Designing a minibinder for a DUF2383 domain-containing protein

A leucine on one helix of the target, flanked by an arginine and a methionine, offers a greasy foothold in the middle of an all-helical site. The target is a DUF2383 domain-containing protein from Sphingomonas, and its partner is an 85-residue minibinder.

Target sequence: MNYDEMLHTLEEHHRRIIDGIGKIERHCAASCPGSDQLAKDRQSLTDASLARSKFVSETVVPALLEDADTDLRSALSDLLVALTAKRLMSNAHIAKWTYASIEADWAGYCSGARDIWAMMKTQIERERRALITQLRLRSADKKRASVSRPGEFLGEDA

Starting binder: DEEELVDKLYELIDKLRIKAKELGIDEDFADDKLAQLRKLVKKVKPAMKAGNALTAYELFLEIFKIFWKIVFGGGGDDDFEFDFD

Backbone model:
Amino acid sequence: MNYDEMLHTLEEHHRRIIDGIGKIERHCAASCPGSDQLAKDRQSLTDASLARSKFVSETVVPALLEDADTDLRSALSDLLVALTAKRLMSNAHIAKWTYASIEADWAGYCSGARDIWAMMKTQIERERRALITQLRLRSADKKRASVSRPGEFLGEDA
Amino acid sequence: DEEELVDKLYELIDKLRIKAKELGIDEDFADDKLAQLRKLVKKVKPAMKAGNALTAYELFLEIFKIFWKIVFGGGGDDDFEFDFD
Repeated sequence: MNYDEMLHTLEEHHRRIIDGIGKIERHCAASCPGSDQLAKDRQSLTDASLARSKFVSETVVPALLEDADTDLRSALSDLLVALTAKRLMSNAHIAKWTYASIEADWAGYCSGARDIWAMMKTQIERERRALITQLRLRSADKKRASVSRPGEFLGEDA
Repeated sequence: DEEELVDKLYELIDKLRIKAKELGIDEDFADDKLAQLRKLVKKVKPAMKAGNALTAYELFLEIFKIFWKIVFGGGGDDDFEFDFD
């Protein structure tokens, strides 16, 4: 997978997560749990978040570590640390909020969910700053390298 | 389950101690960081039981930053895995 494909795929992962958060936000705003549809939307958001986490950790970060300087390696390390912490918080939230516990404490569920959504959005912003910026730079460099000569103009004899 | 998670974190600290010896990391540095880790892990269960999401998240950030410093301070960046799922 080339850098431009990674960039587009990561942006699509982020869009799916934001859309998934929006669906659950609408459930909380409606003041009434729609249990079947809420469960489907919760599962869809979980799947989207896991798919993004897998793509980042297994594809994007390893690709960017190639030829990474010390500063980039440090930034990628900090990103993976934050991703791991967010995954633990998301998993704890899912385990705490079963069908029965959501029904018993709707307000508590929505309050906890808002905390998790804030962490998800923060993680997306971390990925935009660290990964998307770097993918754009590498994609541009590769396009420049694939266009004809490197721009050497001193080969002309006068 | 908070108790299961905390048990896994203590197991990870024990594995990290063994790995630090294998990598030849300075014993005083490793012992200091492992002590810091144990102090932080003690706070995880109370924070999670209290429902204090921000506090628990910040604890995990600190815990995993210290894990990372030990692993990469010894040059073993590809052998140590954060597996909690």

All structures here are predicted, and each change in binding is a model's judgment of the interface, with nothing measured. Each step alters the working design, the best binder so far, and all substitutions are in the binder.

Step 1. Tyr57, on the binder's third helix, rests against target Ala85, Lys86, Met89 and Met119. What does Y57F do? Result: Computed binding goes down sharply, and the variant cannot be placed reliably. Only a hydroxyl is removed, which suggests that this group matters, although the tyrosine's packing contacts do not explain why.

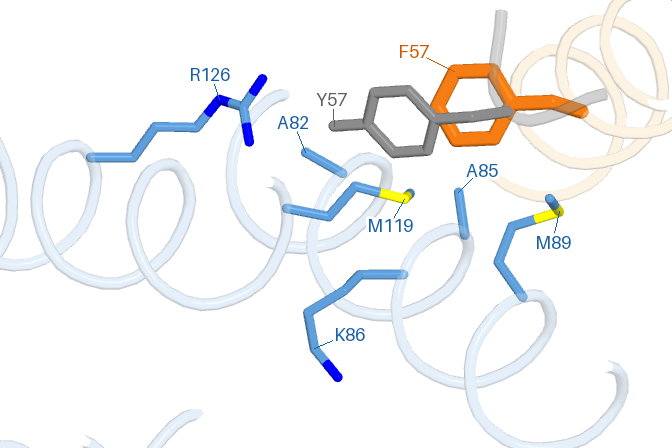
Y57F beside target Ala85, Lys86, Met89 and Met119, with the old side chain gray, the new one orange and target residues blue. Each close-up shows one of several predicted models, with close polar atoms joined by dashes; the text goes by what most predictions agree on, which may be fewer bonds.

Step 2. Leu5, on the first helix, touches target Leu88. On the third, Leu61 covers target Ala82 and Ala85, and Lys65 grazes target Val81. The terminal Asp85 forms a salt bridge with target Arg87 and a hydrogen bond with target Asn91. How does L5M/L61P/K65I/D85S fare? Result: Computed binding goes far down, with no trustworthy pose. A proline in mid-helix may distort the binding face, but its effect cannot be separated from the others.

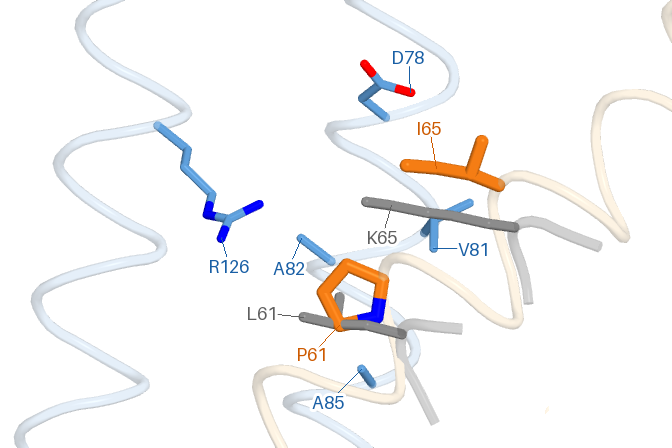
L61P and K65I near target Val81, Ala82 and Ala85.

Step 3. Phe64, on the third helix, lies across target Val81, Thr84, Ala85 and Leu88, and Phe84, in the tail, also meets target Leu88. What if these change along with Leu61 and Asp85, in L61Q/F64M/F84A/D85V? Result: The pose becomes uncertain and computed binding goes down steeply. Losing nonpolar surface and a salt bridge together is a plausible cause.

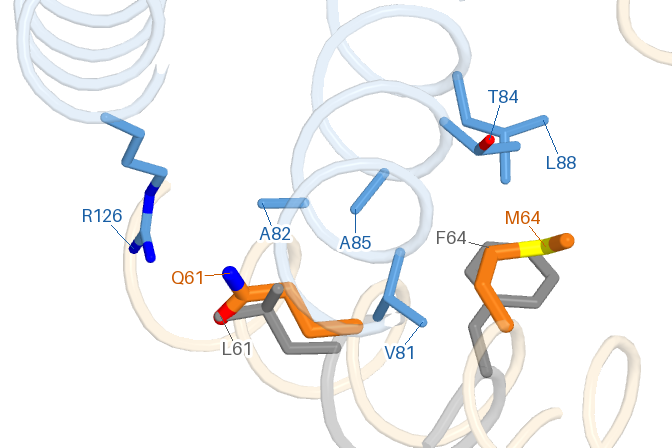
F64M and L61Q near target Val81, Ala82, Ala85 and Leu88.

Step 4. Leu61 sits on two target alanines, while Asp77, on the fourth helix, pairs with target Arg73. What follows from L61K/D77Y? Result: Computed binding goes down a long way, and no dependable complex emerges. The lysine brings charge to a nonpolar patch and the tyrosine cannot form the salt bridge, so either could be responsible.

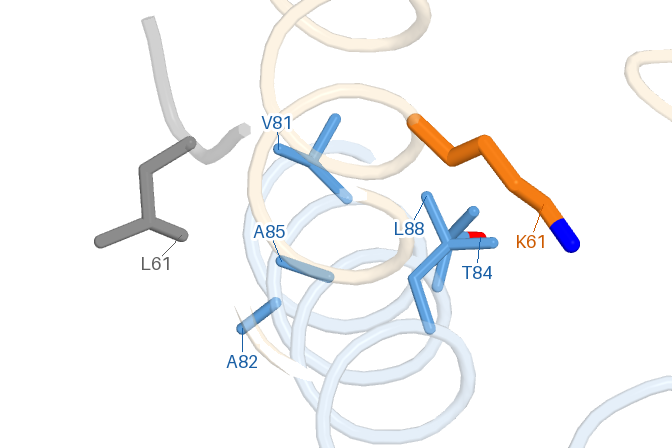
L61K near target Val81, Ala82 and Ala85.

Step 5. Asp79, on the fourth helix, has no steady partner on the target. What does D79F change? Result: Computed binding stays about level, and the substitution is set aside. The new ring reaches target Leu65, Ser77 and Leu80, so added contact does not guarantee a predicted gain.

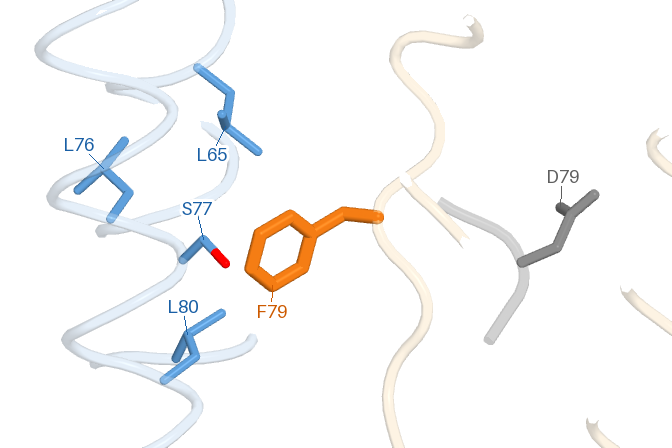
D79F near target Leu65, Ser77 and Leu80.

Step 6. Phe64 spans the target surface from Val81 to Leu88, and its neighbor Lys65 only brushes target Val81. How does F64N/K65D do? Result: Computed binding goes down heavily, leaving the placement in doubt. A polar amide and an acid probably suit this largely nonpolar surface poorly.

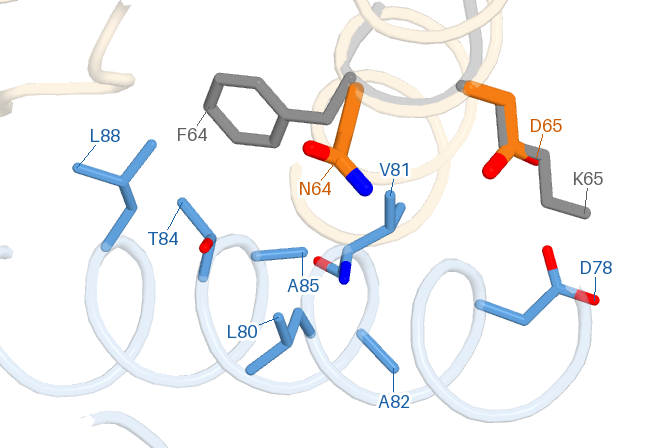
F64N and K65D near target Val81, Thr84, Ala85 and Leu88.

Step 7. Leu5 meets target Leu88, Ala53 on the third helix sits against target Asp115, and Tyr57 lies by target Met89 and Met119. What comes of L5A/A53F/Y57F? Result: There is no reliable pose, and computed binding goes far down. Y57F does as much alone, so this says little about the other two substitutions.

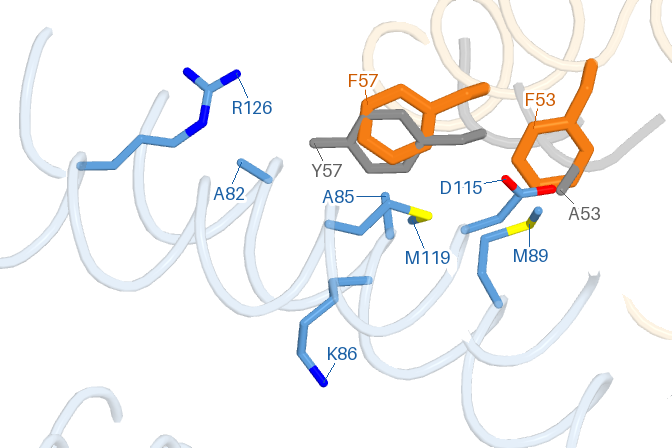
Y57F and A53F near target Met89, Asp115 and Met119.

Step 8. Phe64 and Trp68, a helical turn apart, both touch target Val81. Glu81, on the fourth helix, has no lasting contact, and Asp85 holds target Arg87 and Asn91. What about F64V/W68V/E81I/D85Q? Result: Computed binding goes down sharply, and the model cannot settle on a complex. Shrinking two aromatics while neutralizing Asp85 may remove too much at once, though no single substitution can be blamed.

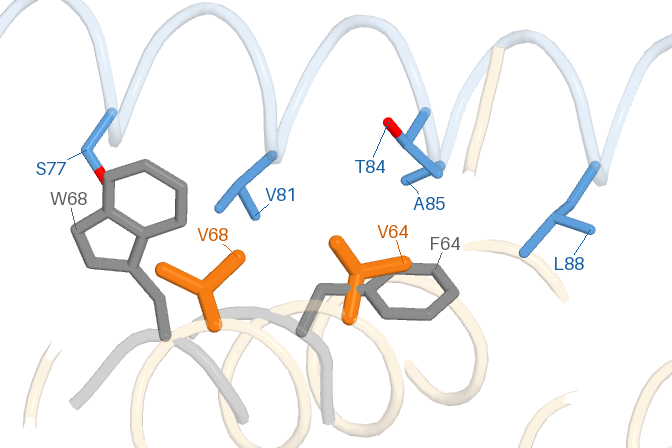
F64V and W68V near target Ser77, Val81, Thr84 and Leu88.

Step 9. Leu5, Tyr57 and Leu61 all lean on the target helix carrying Ala85 and Leu88, and Asp85 pairs with that helix's Arg87. How does L5K/Y57T/L61V/D85E turn out? Result: Down goes computed binding, by a wide margin and with an unreliable pose. Glutamate keeps the charge, but the shorter side chains at 57 and 61 may leave gaps.

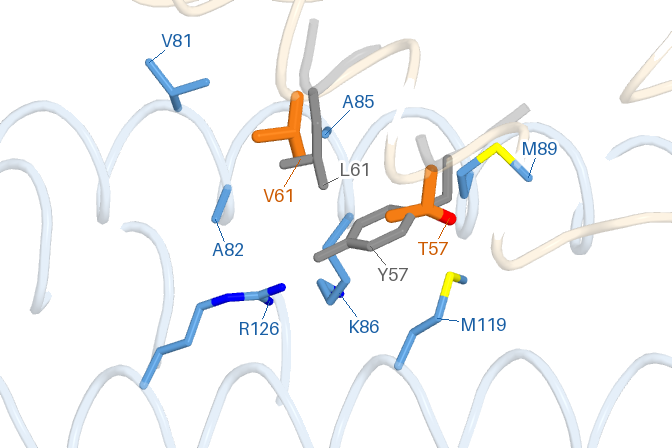
Y57T and L61V near target Ala82, Ala85, Met89 and Met119.

Step 10. Ala56, on the third helix, touches target Met89, while Asp1, Asp79 and the tail's Asp83 make no steady contacts. What does D1S/A56T/D79F/D83N bring? Result: Computed binding goes up, and this becomes the working design. Thr56 keeps the Met89 contact, Phe79 lies on target Leu65 and Leu80, and Ser1 and Asn83 graze target Ala95 and Arg87 respectively. Since D79F alone is neutral, the gain probably needs at least one companion substitution. Shedding unpaired negative charge may help.

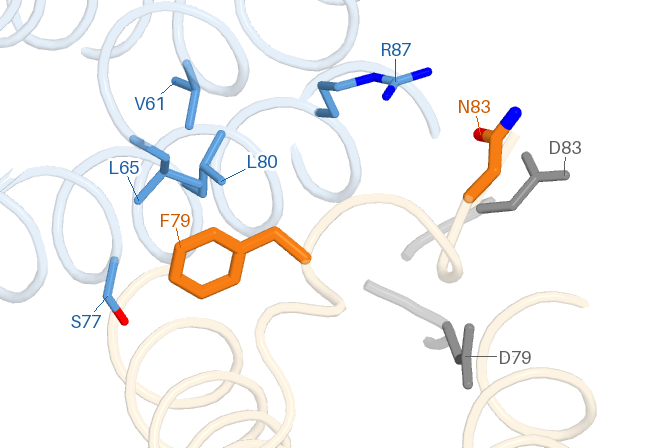
D79F and D83N near target Leu65, Leu80 and Arg87.

Step 11. Tyr57 now contacts target Ala85, Met89 and Met119, and Asp85 retains its salt bridge to target Arg87. What is the effect of Y57S/D85Q? Result: Computed binding goes down steeply, with no credible placement. Serine offers a hydroxyl without the ring's reach, and glutamine lacks the charge, so both contacts may suffer.

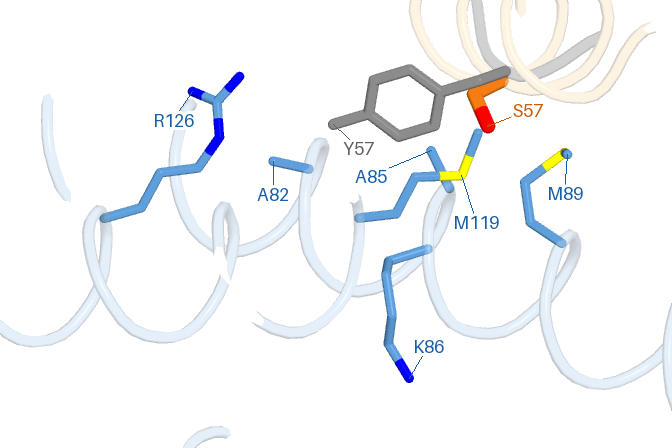
Y57S near target Ala85, Met89 and Met119.

Step 12. Glu2, at the start of the first helix, makes no regular contact with the target. What happens with E2P? Result: Computed binding goes up, and the proline is kept. It has no steady partner either, but the distant Trp68 gains a hydrogen bond to target Ser77. Proline often suits a helix's first turn and may steady the fold, although the contacts show no direct link.

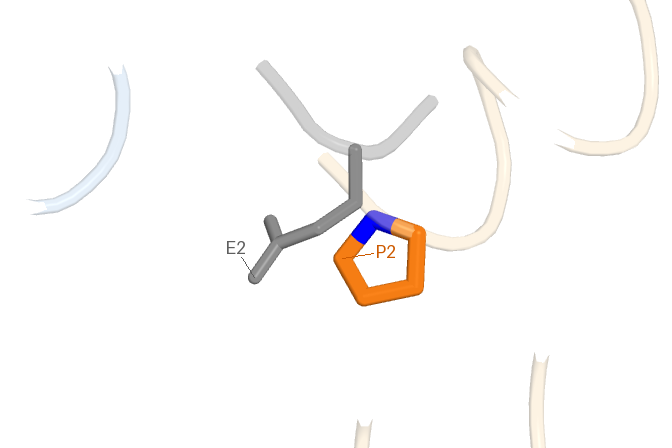
E2P, with no target residue close enough to be drawn.

Step 13. Ala53 adjoins target Asp115, Phe64 now covers target Thr84, Ala85 and Leu88, and Lys65 skims target Val81. How does A53N/F64V/K65A compare? Result: Computed binding goes up, and all three carry forward. Asn53 hydrogen-bonds to target Asp115 and touches Met89, Val64 sits on target Val81 and Thr84, and Ala65 still skims Val81. Elsewhere, Phe80 reaches target Ser57, while Leu5 leaves target Leu88 and Leu61 leaves target Val81. The new hydrogen bond may contribute, but it is not isolated. F64V also appears in step 8, so its value apparently depends on its company.

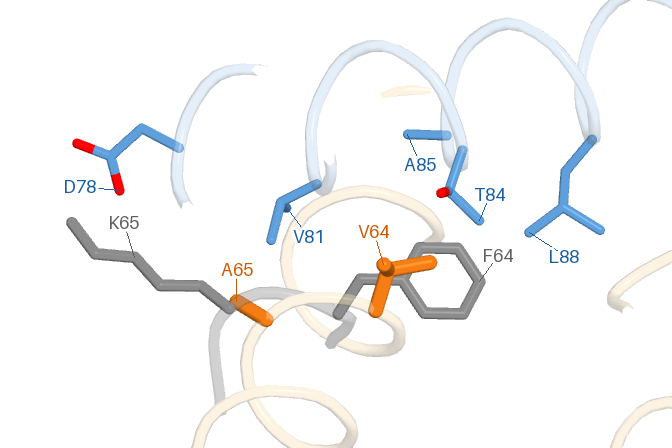
F64V and K65A near target Val81, Thr84 and Leu88.

Step 14. Ser1 and Ala65 lightly touch target Ala95 and Val81 respectively, Leu5 now rests on target Ala92, and Phe84 covers target Thr84 and Leu88. What does S1F/L5V/A65I/F84L do? Result: Computed binding goes far down. Phe1 spreads over target Ala92, Ala95 and Lys96, Val5 stays on Ala92, and Ile65 presses on Val81. However, Leu84 only grazes target Thr84, and Phe80 loses target Ser57. The weakened hold of the binder's tail may outweigh the added contacts.

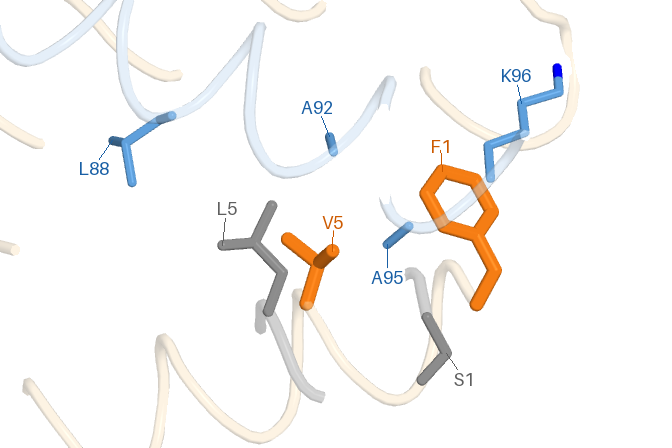
S1F and L5V near target Leu88, Ala92, Ala95 and Lys96.

Step 15. Leu5 lies against target Ala92, and Phe72, late in the third helix, against target Ser77. What is the outcome of L5Q/F72L? Result: Computed binding goes up, and the pair joins the working design. Gln5 keeps the Ala92 contact and hydrogen-bonds to the backbone of target Leu88. Leu72 has no steady contact, while Trp68 gains target Leu80 and Phe79 loses it. The new bond or the repacking could explain the gain.

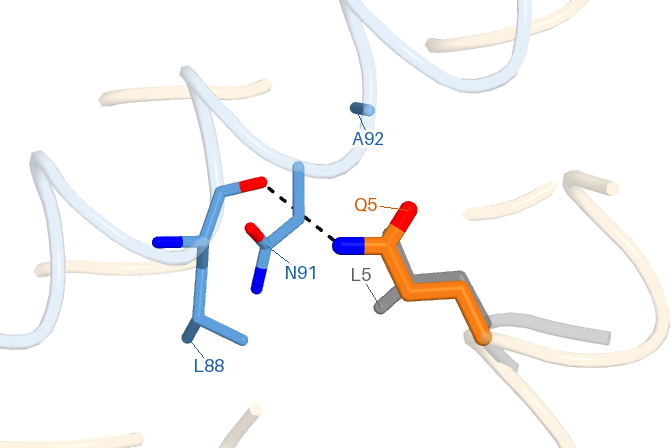
L5Q near target Leu88, Asn91 and Ala92.

Step 16. Asn53 touches target Met89 and hydrogen-bonds to target Asp115, while Val64 sits on target Val81 and Thr84. How does N53E/V64R fare? Result: Computed binding goes down sharply, and the pose is no longer dependable. Glutamate probably repels Asp115, and arginine would put a bulky charge on a mostly nonpolar patch. Either might suffice.

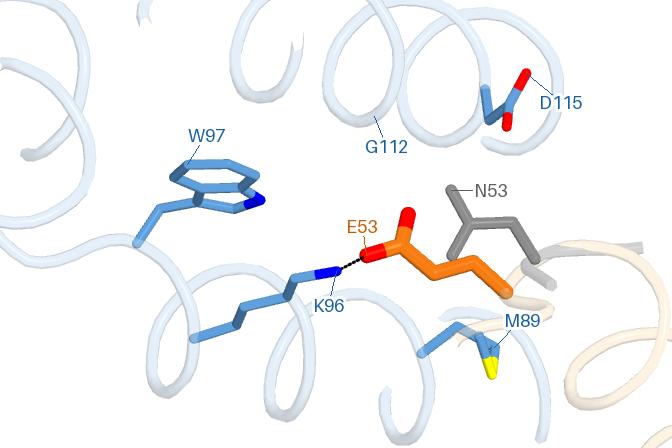
N53E near target Met89, Lys96 and Asp115.

Step 17. Gly73, at the end of the third helix, has no steady target contact. What does G73A do? Result: Computed binding holds roughly steady, and the glycine stays. Ala73 finds no partner, and Phe80 loses its contact with target Leu80 at no evident cost.

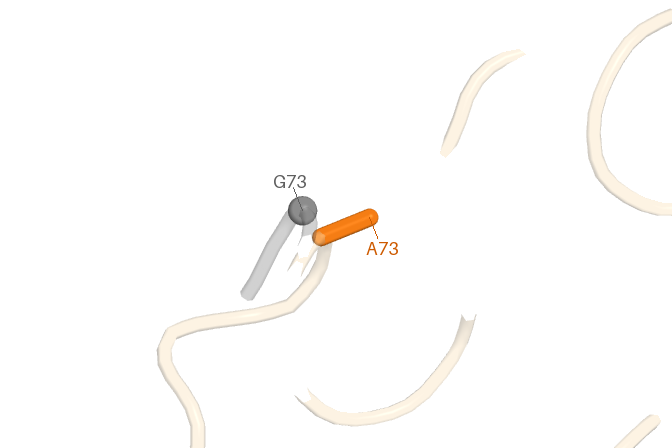
G73A, with no target residue close enough to be drawn.

The best design is the one from step 15, carrying D1S/E2P/L5Q/A53N/A56T/F64V/K65A/F72L/D79F/D83N. Its computed binding is far above the starting design's, and its interface is predicted with confidence.

Final binder: SPEEQVDKLYELIDKLRIKAKELGIDEDFADDKLAQLRKLVKKVKPAMKAGNNLTTYELFLEIVAIFWKIVLGGGGDDFFEFNFD

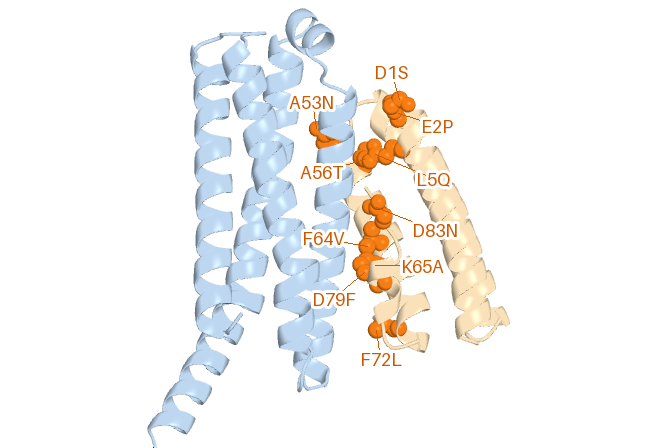
The final complex, with the target pale blue, the binder pale orange and side chains that differ from the start shown as orange spheres.

The predictions favor a mostly nonpolar face on the binder's third helix, laid along the target from Val81 to Met89. Tyr57 meets target Ala85, Met89 and Met119, and is the clearest preference, since even phenylalanine fares badly. Thr56, Phe60 and Leu61 add cover over target Ala85, Leu88 and Met89. Position 64 can be phenylalanine or, in the right setting, valine. Trp68 lies on target Leu80 and Val81, and Phe79, Phe80 and Phe84 extend the packing over target Leu80, Thr84 and Leu88.

Around this core, the predictions favor matched polar groups: Asn53 for target Asp115, Gln5 for the backbone of target Leu88, Trp68 for target Ser77, and Asp85 for target Arg87 and Asn91. They argue against replacing Tyr57 and, less firmly because those substitutions come in groups, against charge at 61 or 64, proline in mid-helix, an acid facing target Asp115, shrinking Trp68 or Phe84, and giving up Asp85.